User: A tryptophan stands out in one of the loops at this site on a Bacteroidota phytanoyl-CoA dioxygenase. My starting minibinder has two helices and a loop forming its tail.

Target: MNYKKHKTALQKNGYSIVPGIYSDMEIGQILSYIENAGTDGNSFLKAKGLFAIRQLMNVIPKLREIIFNQQLTELLSFLFGTKFFLTKAIYFDKPIASNWFVAYHQDLSISVDRKSDLENYVNWTFKRGQYGVQPPVHILQNTITARIHLDDTGEMNGALKVIPKSHLKGIYRPEEIDWSREIAQLCEVEKGGVMLMKPLTFHASGKTGNKMPRRVLHLEFCNQELAEPLKWVERVGVLS

Starting binder: DDEFKEFLKEFQDVLEFLEEILAEMLRKVSPENPEGKEILKKMIKVVIKILYEINKEYFPDYDENF

Advisor: That is the target's W100. All structures and outcomes here are computed predictions, with no assay behind them.

User: Does F59→M, in the tail, make the binder–target association less stable?

Advisor: No, association is predicted to become more stable. F59 has no steady target contact, whereas methionine rests against the target's W100 and V102. Its flexible, nonpolar chain probably fits where the rigid ring cannot. This candidate becomes the current lead.

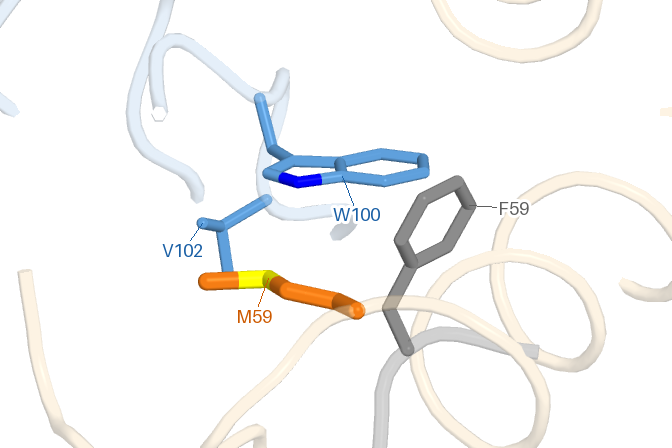
F59→M beside W100 and V102, with the old side chain gray, the new one orange and target residues blue. The close-ups each come from a single predicted structure, whose polar contacts are dashed; the discussion ignores those that don't recur across predictions.

User: Should I expect K5→M/N55→S, one in each helix, to leave binding intact, or change it?

Advisor: Expect a change for the worse, so the lead stands. Methionine still touches the target's W100. Serine keeps the hydrogen bonds to the target's F101 and A103 backbone but loses contact with V102. Reduced packing may matter, though neither substitution is isolated.

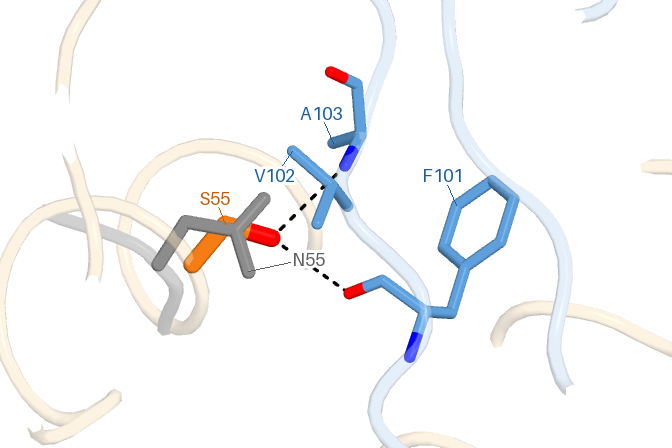
N55→S near the target's F101, V102 and A103.

User: Does D13→G/E24→K, in the first helix, reduce affinity?

Advisor: No, predicted affinity stays about the same, and neither is kept. Glycine gives up D13's salt bridge with the target's K207, suggesting that it is dispensable. Position 24 has no steady target contact either way.

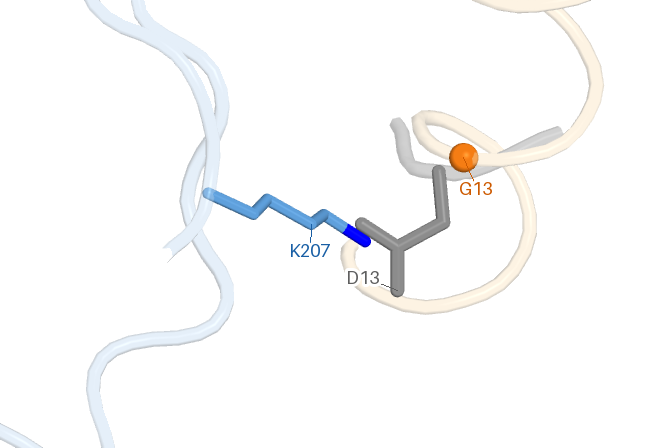
D13→G near the target's K207.

User: If we make I44→L, in the second helix, do we lose affinity?

Advisor: No, we are predicted to gain it. Both side chains lie against the target's W179, but leucine branches farther from the backbone and may suit the ring or the helix better. Elsewhere, the binder gains a salt bridge to the target's R173 and loses one to K161. I44→L joins the lead.

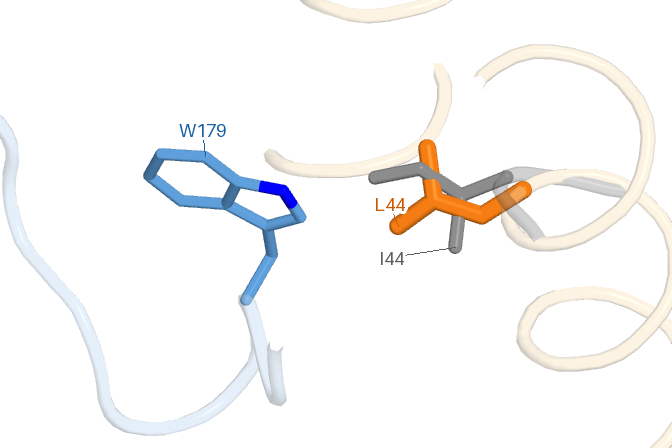
I44→L beside the target's W179.

User: Is P60→F, in the tail, likely to strengthen binding?

Advisor: No, it probably weakens it, and proline stays. P60 sits against the target's W100, while phenylalanine finds no steady contact. Proline's rigidity may also help hold the tail in place.

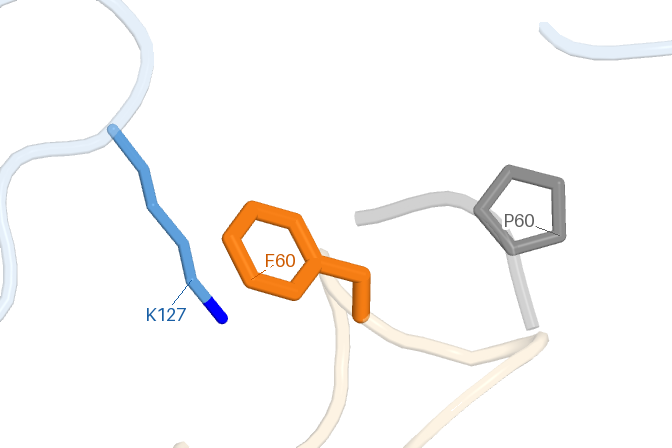
P60→F with the target's K127, the old binder overlaid on the new pose.

User: Does Y58→K/E64→A, in the second helix and tail, destabilize the association?

Advisor: Yes, it is predicted to be far less stable, so both are dropped. Position 58 only grazes the target's W100 either way. E64 hydrogen-bonds with the target's H105 and L108 and touches D107, whereas alanine just touches H105. The binder shifts, and its first helix loses contacts with W100. A lost tail anchor is plausible, but lysine could contribute.

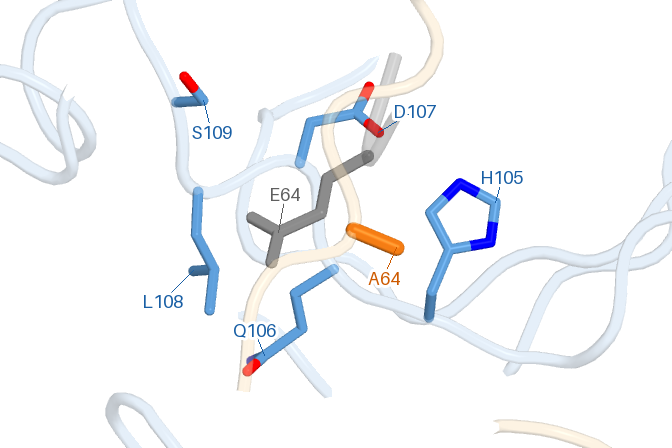
E64→A along the target's H105 to S109.

User: Should I expect K5→E/I48→T, one in each helix, to preserve binding or change it?

Advisor: Expect a change for the better. E5 still touches the target's W100, and its reversed charge allows a salt bridge with the target's K48. The binder's T48 keeps isoleucine's packing against the target's P174 and E175 and adds a hydrogen bond to W179. Either could help, and both enter the lead.

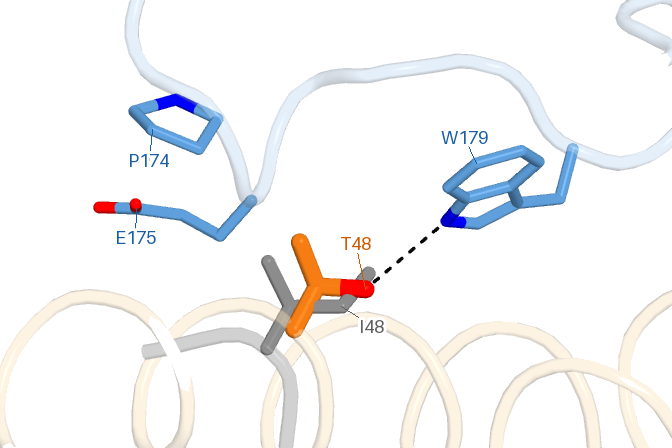
I48→T among the target's P174, E175 and W179.

User: Does L51→A, in the second helix, reduce affinity?

Advisor: No, the prediction is roughly unchanged, and leucine stays. L51 packs against the target's F101, while alanine only brushes F101 and A103, so bulk here seems optional.

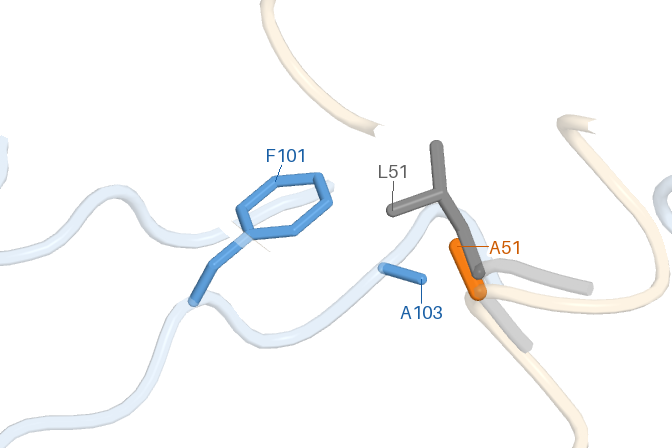
L51→A near the target's F101 and A103.

User: If we make M59→N, in the tail, do we lose affinity?

Advisor: Yes, predicted affinity falls, so methionine remains. Asparagine still touches the target's W100 and adds a hydrogen bond to the F101 backbone, but loses V102. Nonpolar contact with both W100 and V102 appears more valuable, and of the three residues tried, only methionine provides it.

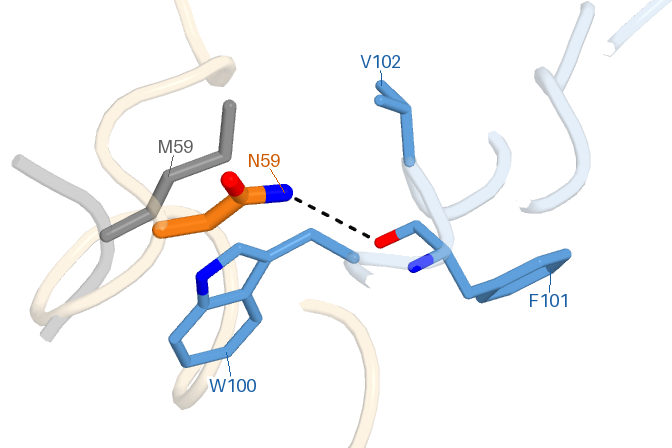
M59→N beside the target's W100, F101 and V102.

User: Is L8→W/D13→Q, in the first helix, likely to strengthen binding?

Advisor: No, it is probably neutral, and the lead stands. Tryptophan meets the target's W100 as leucine does. Glutamine touches the target's K207 without a salt bridge, again suggesting that this charge pair matters little.

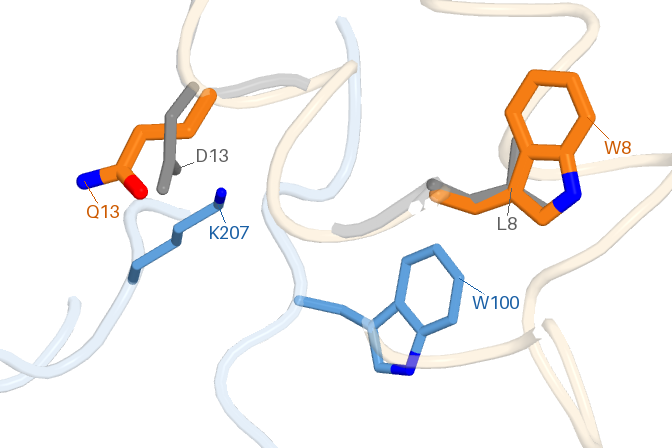
L8→W and D13→Q with the target's W100 and K207.

User: Does N65→H, in the tail, make association less stable?

Advisor: No, computed stability is about the same, and asparagine stays. N65 hydrogen-bonds with the target's K88, D107, R147 and H218, while histidine touches V102 instead. The binder's D63 also switches its salt bridge from the target's R54 to K127, so the tail may compensate by rearranging.

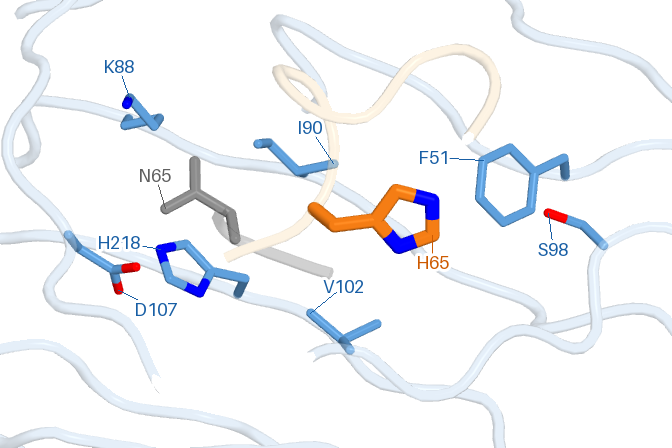
N65→H with target residues including K88, V102, D107 and H218.

User: Should I expect K45→I, in the second helix, to leave binding intact?

Advisor: Yes, expect it to stay essentially intact, and the lead is unchanged. Isoleucine keeps contact with the target's E175 but cannot form lysine's salt bridge with E176, which apparently adds little.

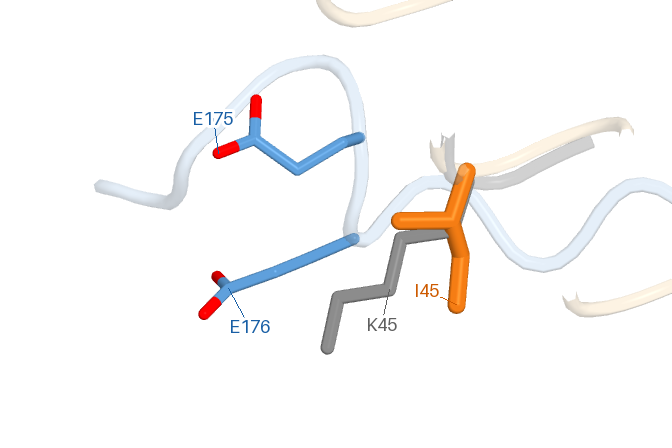
K45→I beside the target's E175 and E176.

User: Does E19→I, in the first helix, reduce affinity?

Advisor: Yes, it is predicted to, so glutamate stays. Both residues touch the target's W179. Nearby, the binder's L26 loses contact with W179, and its R27 with the target's I183. Isoleucine may unsettle this patch, though its own contacts do not explain the decline.

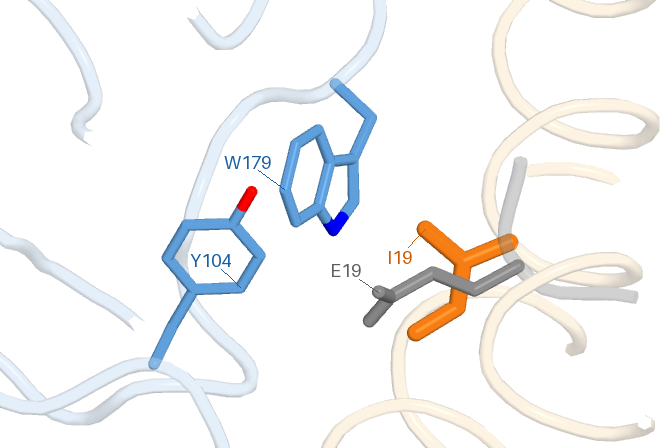
E19→I near the target's Y104 and W179.

User: If we make F66→M, at the tail's tip, do we lose affinity?

Advisor: No, predicted affinity is about level, and phenylalanine stays. F66 nestles among the target's L45, L50, A52 and F92, whereas methionine merely skims H105, D107 and H203. The contacts do not explain why leaving that hydrophobic patch costs so little.

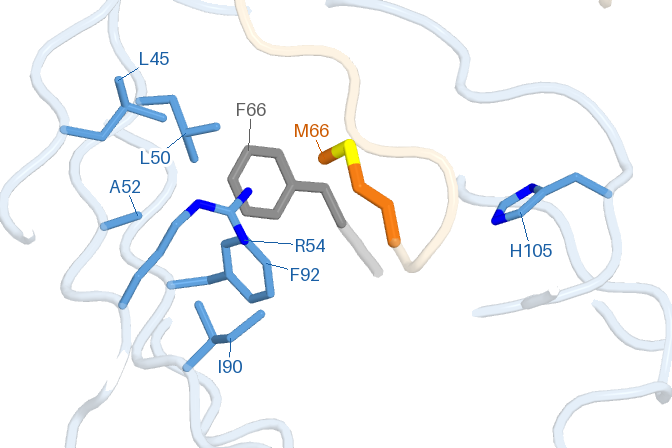
F66→M with target residues including L45, L50, A52 and F92.

User: Is Q12→V/R27→L, in the first helix, likely to strengthen binding?

Advisor: No, it probably weakens it greatly, and neither is kept. Q12 touches the target's W100 and F101 and hydrogen-bonds to the F101 backbone, while valine only touches F101. Leucine retains R27's packing against the target's S180 and I183, but not its hydrogen bonds to the W179 and E182 backbone. Losing these polar anchors is a plausible cause, though their shares are unknown.

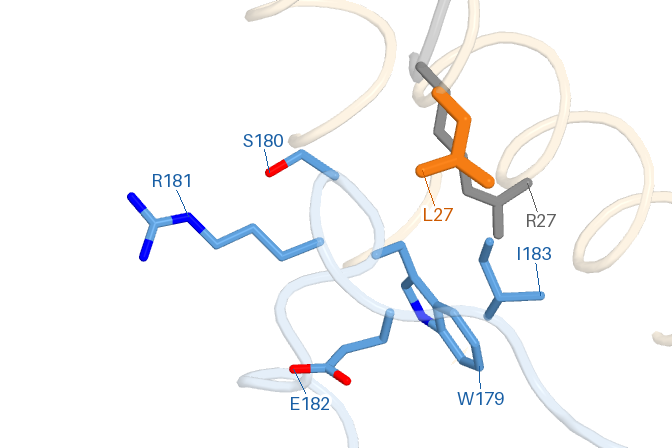
R27→L along the target's W179 to I183.

User: Does I54→E/F66→Y, in the second helix and tail, destabilize the association?

Advisor: Yes, it is predicted to be much less stable, and the lead stands. I54 grazes the target's W100, and glutamate has no steady contact. Tyrosine keeps only the target's L45 from the hydrophobic patch, and the binder's E5 and L8 lose W100. Since methionine leaves that patch at little cost, the new charge at 54 may be disruptive, though tyrosine's hydroxyl could also contribute.

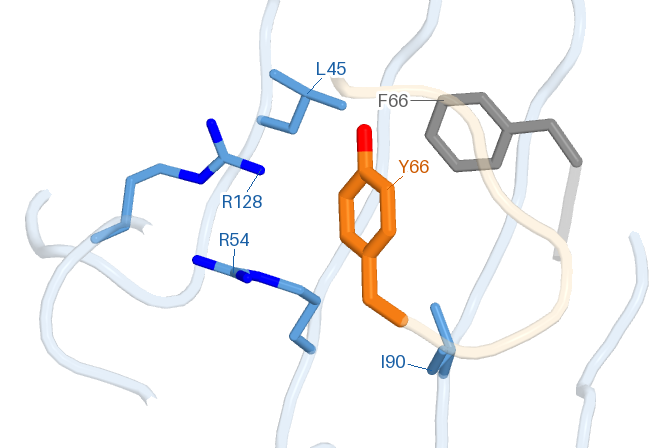
F66→Y with the target's L45, R54, I90 and R128, the old binder overlaid on the new pose.

User: Should I expect L8→T/T48→V, one in each helix, to preserve binding or change it?

Advisor: Expect a large change for the worse, so both are dropped. T8 still touches the target's W100, with less nonpolar surface. Valine resembles threonine in shape and keeps the target's P174 and E175, but lacks the hydroxyl that bonds to W179. That fits a useful hydrogen bond, although position 48 is never changed alone.

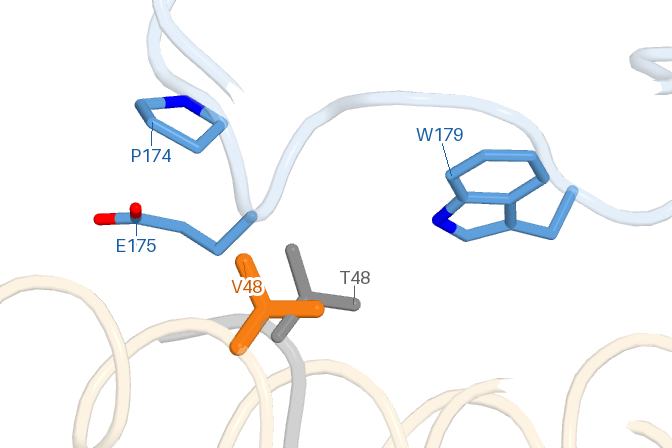
T48→V among the target's P174, E175 and W179.

User: Which design comes out best overall?

Advisor: The one carrying K5→E/I44→L/I48→T/F59→M. It is predicted to bind far better than the start, with a confidently modelled interface.

Final binder: DDEFEEFLKEFQDVLEFLEEILAEMLRKVSPENPEGKEILKKMLKVVTKILYEINKEYMPDYDENF

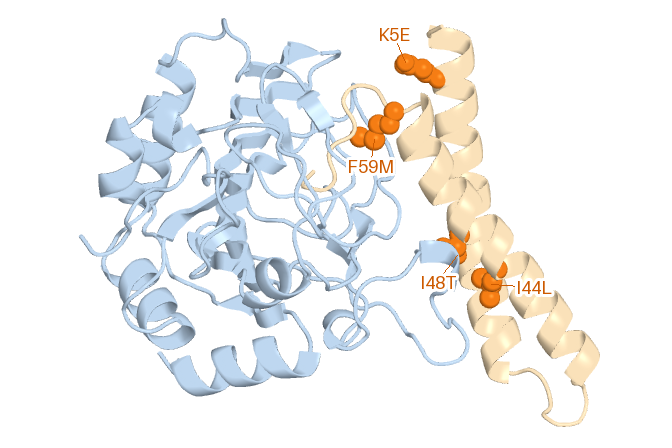
The whole final complex, with the target pale blue, the binder pale orange and side chains that differ from the start as orange spheres.

User: What does this target want from a binder?

Advisor: The predictions favor well-fitted packing around its W100 and W179. The clearest evidence supports the binder's flexible M59 and rigid P60 at W100, and L44 and E19 at W179.

Paired substitutions suggest, less firmly, an acid at binder position 5 facing the target's K48, a sizeable hydrophobic residue at 8, and a hydroxyl at 48. They also favor keeping the binder's Q12, R27, N55 and E64, which hydrogen-bond to the backbone of target loops. Binder positions 13, 45, 51 and 65 appear more forgiving, and 66 tolerates methionine.

The predictions argue against phenylalanine or asparagine at 59, phenylalanine at 60, isoleucine at 19, combining glutamate at 54 with tyrosine at 66, and trading the polar anchors for nonpolar side chains.